A nanobody against a Deinococcus YbjN domain-containing protein

The nanobody covered a β-sheet face of a YbjN domain-containing protein from Deinococcus, a surface rich in tyrosines and bordered by loops bearing acidic side chains. All structures and binding effects described here were computed, and none should be taken as an experimental result.

Target sequence: MKRNLLPLPLFLATLSLTALAPAHAVTADVLDARPASLVKVLSDEGYKPELRPGDDKTQPSIALKVSGDTIYLYFSGCENGLCRRVTASNGFEFPKDRGGLTKMLAGWNAEWYSQAYEDKDGVYLDASYMLTGGYTKANFTAWFDAYLEDYGDFGEKLY

Starting nanobody: DVQLVESGGGLVQAGGSLRLSCAASGFTISFGYMYWGRQAPGKGREWVSGIDGHFGSTAYASSVKGRFTISRDNAKNTLYLQMNNLKPEDTALYYCVKEVGARSASSNPQDVYDYWGQGTQVTVSS

The predicted pose of the binder on its target:
């Protein structure tokens, strides 16, 4: 390497530019906020998603079987076929002994990223994912895998 | 035991209305997805309309959209299909289905099959 006093900082600046080259990082896989794009992601990951289209008054959803359960994903904020969010929201029947349920749910919500809550009919576990601005398959899949892990762990704690 | 019992079918003239009911027992209908399907003589099964358990979101086959309304009464554990402006091509055996999607202390992770009713006959004469 030739030795030049401060021109090496210019060489280091060009190294910084090459180290920050943006095109090699993430360019190929940004997906749009259409429900069909997410169906394709789930299919590519080996699930068998069923798209349930909405209409003027209802938002679309996806159903898929996971370990014998049906897991539901609900789109929201949909305009012109583009949706702001998708929410995994799946229910559990009340345990036989409901003593301590409120405390268990508060403990869950203080420790985990999914939201647990009860209503008059049972207990739900929710997590939301933002679609606005685009997303990658890898990012969504990491989120969905985390939800499924929480779903299993929550069921174990609830019963 | 899980049971789904459909009722409200019958003979009706074209342009008429019927309301089908699906009374559920052995599970809570507020969870998971329920739907109405139909099977006309000599044809395959057709999905007609579905409703999700938590948000109550509904969907319809294009052949019935605007004429049929799916609903439920969680207190009665009953699913409904209001059918208006009936046509001869709506003649079919109508059945309700409950997807396995609620967990309970008694849930077997090997329960991979949905629950099916016996069906109720709808016949639309011209």
């Amino acid at each position: 390497m030739k030795r030049n006093l401060l021109p090496l900082p210019l060489f280091l600046a060009t190294l910084s530019l090459t180290a920050l080259a943006p095109a090699h990082a993430v360019t190929a896989d940004v997906l749009d906020a259409r429900p069909a794009s997410l169906v394709k992601v789930l299919s590519d990951e080996g699930y068998k998603p069923e798209l349930r289209p909405g209409d003027d008054k209802t938002q679309p959803s996806i159903a898929l079987k996971v370990s014998g359960d049906t897991i539901y994903l609900y789109f929201s904020g949909c305009e012109n076929g583009l949706c702001r969010r998708v929410t995994a929201s799946n229910g559990f029947e009340f345990p036989k002994d409901r003593g301590g349920l409120t405390k268990m749910l508060a403990g869950w919500n203080a420790e985990w990223y999914s939201q647990a809550y009860e209503d008059k009919d049972g207990v739900y576990l929710d997590a939301s994912y933002m679609l606005t601005g685009g997303y990658t398959k890898a990012n969504f899949t990491a989120w969905f895998d985390a939800y499924l892990e929480d779903y299993g762990d929550f069921g174990e704690k609830l019963y | 035991d899980v049971q789904l019992v459909e009722s409200g079918g019958g003979l009706v003239q074209a342009g008429g209305s019927l309301r089908l009911s699906c009374a559920a027992s052995g599970f809570t209908i507020s969870f998971g997805y329920m739907y109405w399907g139909r099977q006309a003589p000599g044809k395959g099964r057709e999905w007609v309309s579905g409703i999700d358990g938590h948000f109550g979101s509904t969907a319809y086959a294009s052949s019935v959209k605007g004429r049929f309304t799916i609903s439920r009464d969680n207190a009665k554990n009953t699913l409904y299909l209001q059918m208006n402006n009936l046509k001869p091509e709506d003649t079919a055996l109508y059945y309700c289905v409950k997807e396995v999607g609620a967990r309970s202390a008694s849930s077997n992770p090997q329960d991979v099959y949905d629950y099916w009713g016996q069906g109720t006959q709808v016949t639309v004469s011209s």

Residues are numbered sequentially along each chain, without an antibody scheme. At the start, the binder's CDR1 laid Phe31 against target Gly91 to Glu93, Asp121, Gly122 and Tyr124, while CDR2 met target Tyr74 and Tyr117. In CDR3, Glu99, Arg103 and Asp114 formed salt bridges with target Arg52, Asp69 and Lys65, respectively. Each step applied one or more swaps to the parent, the best design so far.

The first step, S57D, weakened predicted binding. Ser57 in CDR2 had no lasting contact with the target, and the aspartate variant could not be placed reliably, so the contacts offered no explanation.

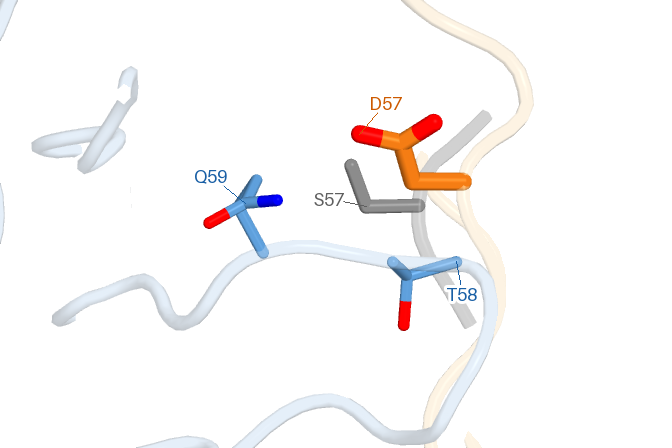
S57D near target Thr58 and Gln59, with the old side chain gray, the new one orange and target residues blue. Dashes in these pictures mark polar contacts in a single prediction; the text follows the consensus of the predictions, so the two can differ.

H54Y gave a poorer predicted binder. His54 in CDR2 had hydrogen-bonded to target Tyr117 and rested against both that ring and Tyr124. The larger tyrosine may not have fitted there, although the variant's pose was too uncertain to tell.

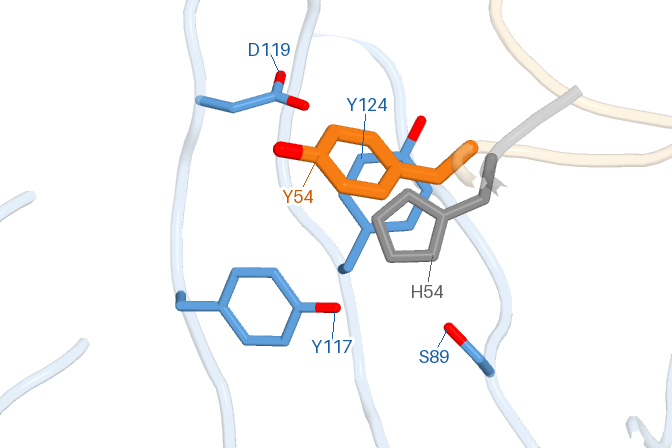
H54Y laid onto the parent's pose, with target Ser89, Tyr117, Asp119 and Tyr124.

F55I/D111Y was computed to be unfavorable. Phe55 in CDR2 had lain against target Tyr74 and Ser89, whereas Asp111 in CDR3 had no consistent partner. No dependable pose emerged, and neither swap could be blamed alone.

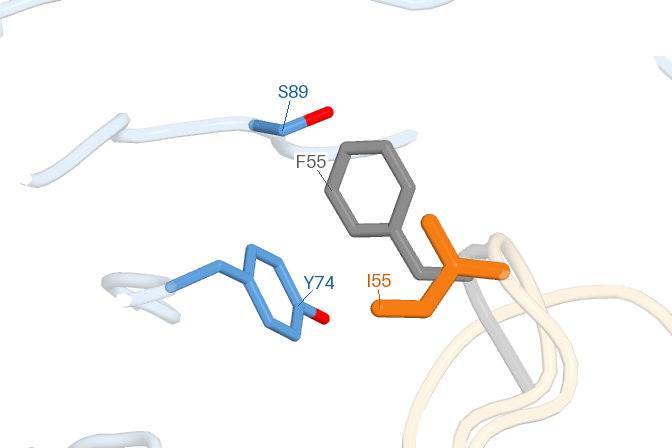
F55I beside target Tyr74 and Ser89.

A102G brought a large predicted gain and became the parent. Ala102 in CDR3 had only grazed target Gly91 and Glu93, and glycine similarly grazed Asp69 and Gly91, while binder Phe31 lost its contact with target Asp121. These changes did not explain the gain. Removing the methyl group may have let the loop adopt a backbone shape better suited to the sheet.

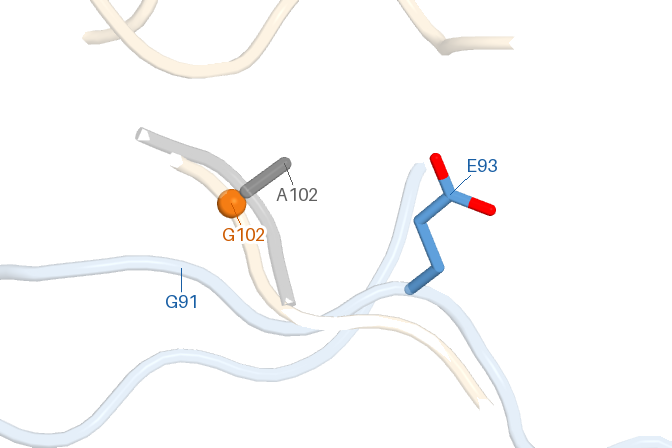
A102G beside target Gly91 and Glu93.

With T28R, predicted binding was weaker. Thr28 in CDR1 had lightly touched target Asp121. Arginine could in principle pair with that carboxylate, but it found no stable contact with the target.

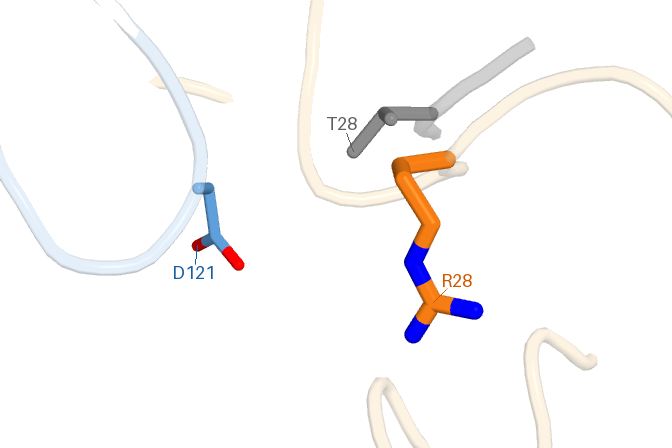
T28R near target Asp121.

G101A/D114H produced a large predicted loss. In CDR3, Gly101 had skimmed target Asp69 and Thr70, and Asp114 had formed the salt bridge to target Lys65. Losing that charge pair or crowding the loop with a methyl group could each have mattered, but the variant had no trustworthy pose.

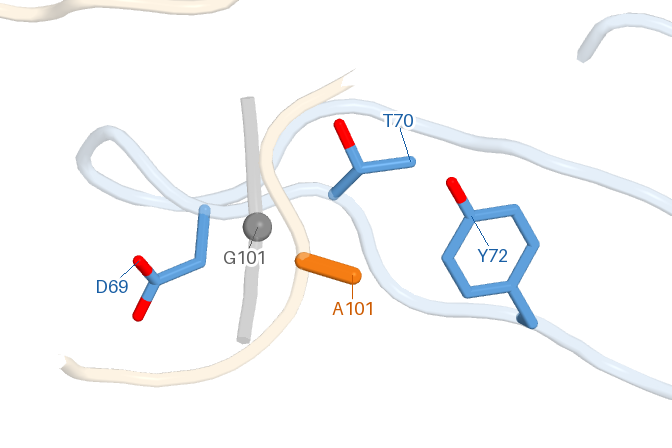
G101A with target Asp69, Thr70 and Tyr72.

D111G made a poorer predicted binder. Aspartate and glycine alike only brushed target Gly68, so the contacts left the result unexplained.

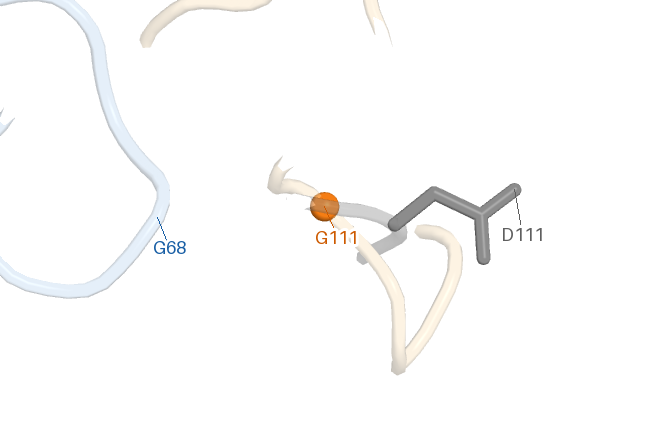
D111G near target Gly68.

F55G/A105P was computed to be strongly unfavorable. The pair removed the binder's ring from target Tyr74 and Ser89 and put proline where Ala105 in CDR3 had just reached target Pro95, Lys96 and Tyr159. Both swaps alter backbone freedom, but with the complex uncertain their effects could not be separated.

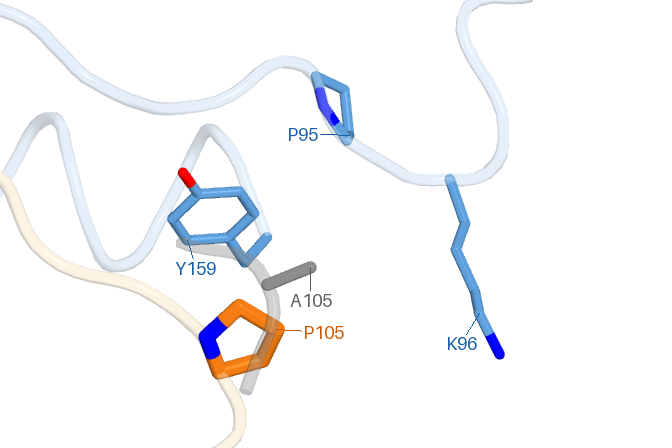
A105P with target Pro95, Lys96 and Tyr159.

Y33W/H54Y left predicted binding much weaker. In the parent, Tyr33 of CDR1 sat against target Arg52 and Tyr72, and binder His54 against target Tyr124. Enlarging both rings may have crowded the sheet, though no reliable pose showed this. H54Y had already been a predicted loss alone, on an earlier parent.

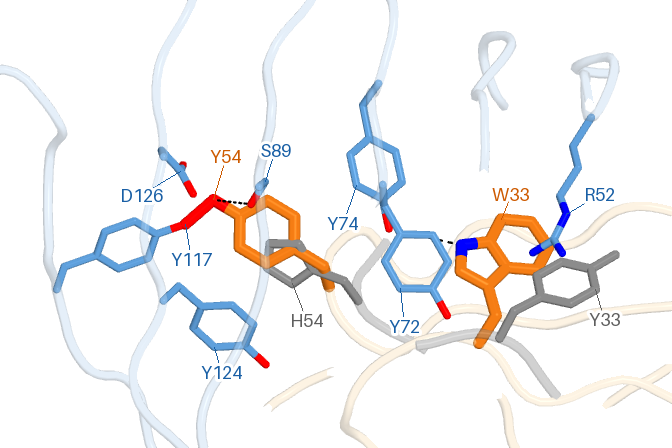
Y33W/H54Y among target residues including Arg52, Tyr72, Tyr74, Tyr117 and Tyr124.

Y33R/T58M yielded a far poorer predicted binder, with no settled placement. Arginine replaced the ring lying on target Arg52 and Tyr72, possibly bringing like charges together. Methionine removed the hydroxyl of binder Thr58, a CDR2 residue that had hydrogen-bonded to target Asp55. Either could have contributed.

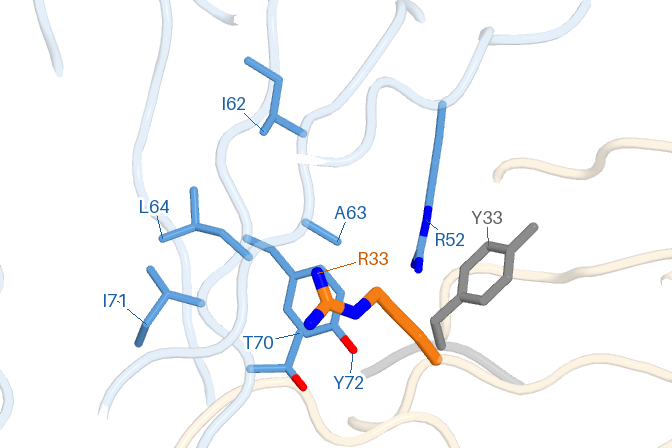
Y33R laid onto the parent's pose, with target residues including Arg52, Thr70 and Tyr72.

For S30E/A105I, the predicted loss was large. Ser30 in CDR1 had hydrogen-bonded to target Asp121, which a glutamate might repel. Isoleucine added bulk where binder Ala105 had made only glancing contact with target Pro95, Lys96 and Tyr159. The variant's position was unresolved, so both explanations remained tentative.

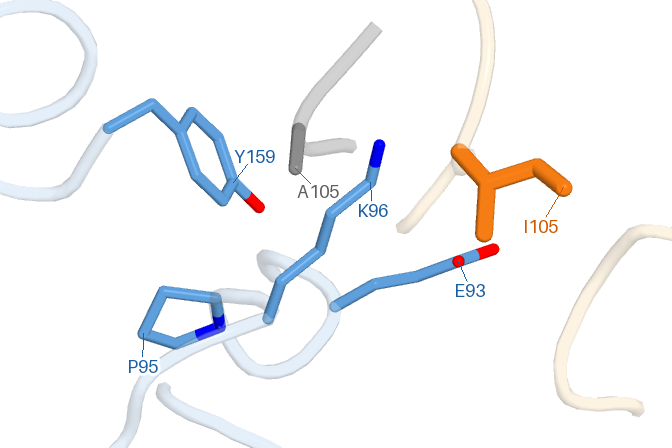
A105I laid onto the parent's pose, with target Glu93, Pro95, Lys96 and Tyr159.

F55S/V100P strengthened predicted binding, and both swaps joined A102G in the parent. Binder Ser55 still met target Tyr74 but no longer Ser89. In CDR3, Pro100 kept a hydrogen bond from its backbone to target Thr70, although valine's backbone-to-backbone bond with that residue disappeared. Elsewhere, binder Thr28 gained hydrogen bonds to target Glu93, binder Phe31 regained target Asp121, and binder Glu99 was no longer close to the like charge of target Glu50. Proline may have stiffened CDR3 in a useful shape, but neither swap was tested alone.

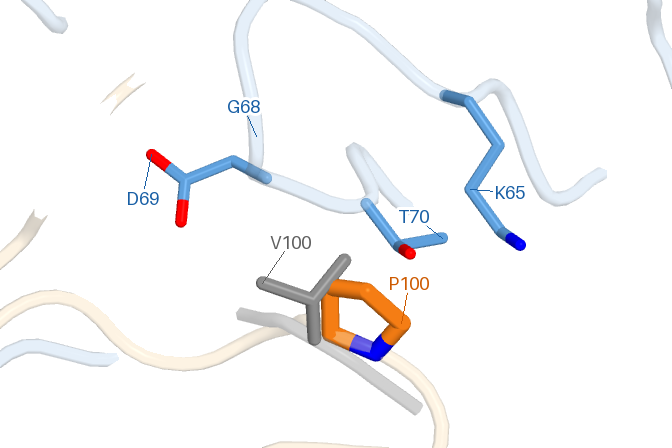
V100P with target Lys65, Gly68, Asp69 and Thr70.

R103I was computed to be highly unfavorable. Arg103 in CDR3 had paired its backbone with those of target Gly91 and Glu93, lain against Phe92 and Tyr151, and hydrogen-bonded to Tyr159 and the Tyr151 backbone. Isoleucine merely leaned on target Asp69. Binder Ser104 also lost target Glu93, and binder Glu99 again approached target Glu50, though binder Pro100 picked up target Lys65. The long arginine side chain probably helped seat this stretch of loop in a way a short, branched one could not.

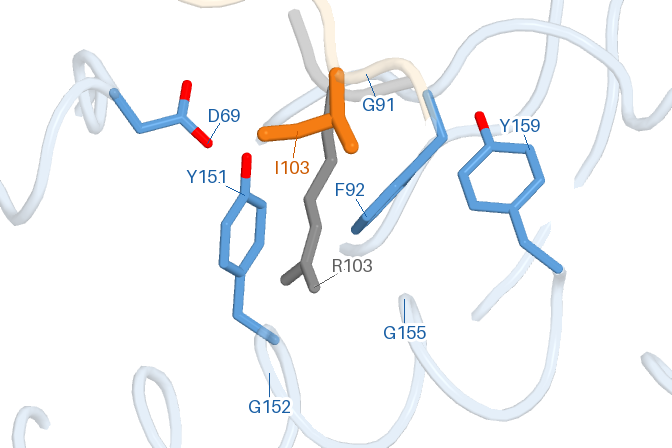
R103I with target residues including Asp69, Gly91, Phe92, Tyr151 and Tyr159.

After G32D, predicted binding was far weaker. Gly32 in CDR1 had been in faint contact with target Tyr72. There may have been no room for a charged side chain beside that ring, but the variant could not be positioned with confidence.

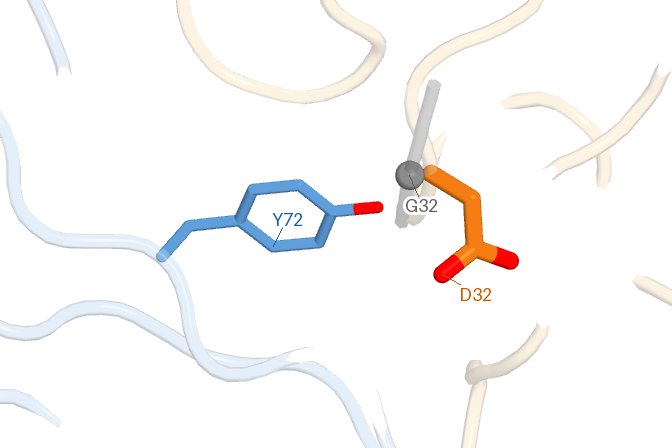
G32D beside target Tyr72.

P100E caused a large predicted loss. Glutamate kept proline's backbone hydrogen bond to target Thr70 but pressed against target Asp69, suggesting charge repulsion. Binder Glu99 also returned to the vicinity of target Glu50, and binder Arg103 lost its bond to the target Tyr151 backbone. A new contact between binder Thr28 and target Asp121 evidently did not compensate.

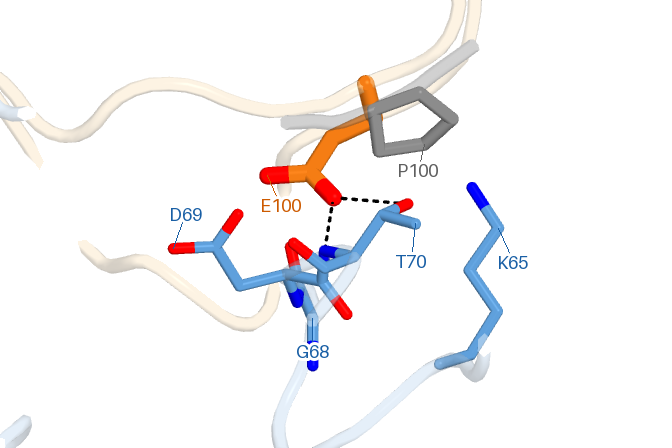
P100E with target Lys65, Gly68, Asp69 and Thr70.

F31L gave a better predicted binder and was kept. The CDR1 phenylalanine had spanned target Gly91, Phe92, Glu93, Asp121, Gly122 and Tyr124, whereas leucine met only Glu93 and Tyr124. Binder Arg103 also lost its bond to the target Tyr151 backbone. The contacts therefore did not account for the gain, though a smaller hydrophobic side chain may have fitted with less strain.

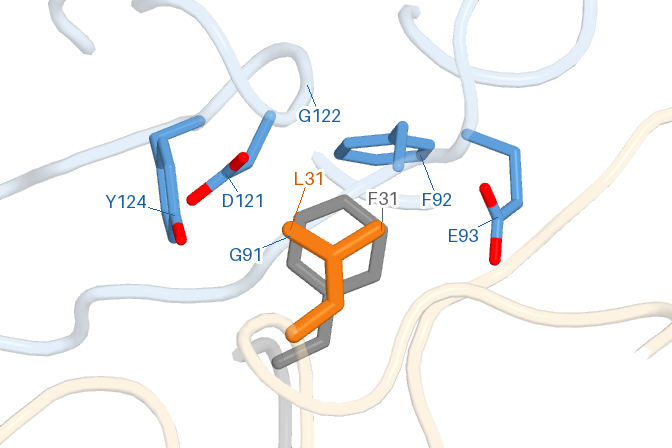
F31L with target Gly91, Phe92, Glu93, Asp121, Gly122 and Tyr124.

The best design overall carried F31L/F55S/V100P/A102G. It was a far better predicted binder than the start, with a confidently modelled interface.

Final nanobody: DVQLVESGGGLVQAGGSLRLSCAASGFTISLGYMYWGRQAPGKGREWVSGIDGHSGSTAYASSVKGRFTISRDNAKNTLYLQMNNLKPEDTALYYCVKEPGGRSASSNPQDVYDYWGQGTQVTVSS

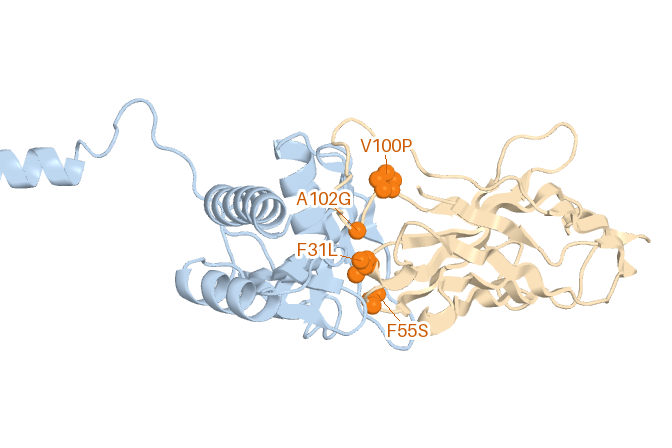
The final complex, with the target pale blue, the binder pale orange and side chains that differ from the start as orange spheres.

The predictions favored a CDR3 held to this target by backbone hydrogen bonds and well-placed charges. Binder Arg103 lay along target Gly91 to Glu93 and reached Tyr151, while binder Glu99 and Asp114 paired with target Arg52 and Lys65. Glycine was much preferred to alanine at binder position 102, and proline at 100 was favored together with serine at 55. In CDR1, the best model used small hydroxyl side chains at 28 and 30 for target Glu93 and Asp121, leucine at 31 against target Tyr124, and tyrosine at 33 against target Arg52 and Tyr72. In CDR2, Asp52, His54 and Ser55 gathered around target Tyr74, and Thr58 bonded to target Asp55.

The predictions disfavored acidic side chains at binder positions 32, 57 and 100, arginine at 28, tyrosine at 54, isoleucine at 103 and glycine at 111. Swaps at binder Ser30, Tyr33, Thr58, Gly101, Ala105 and Asp114 were predicted losses but were tried only in pairs, so those warnings are less specific. Every step that was kept reduced side-chain bulk, suggesting that loop fit mattered more on this surface than added size.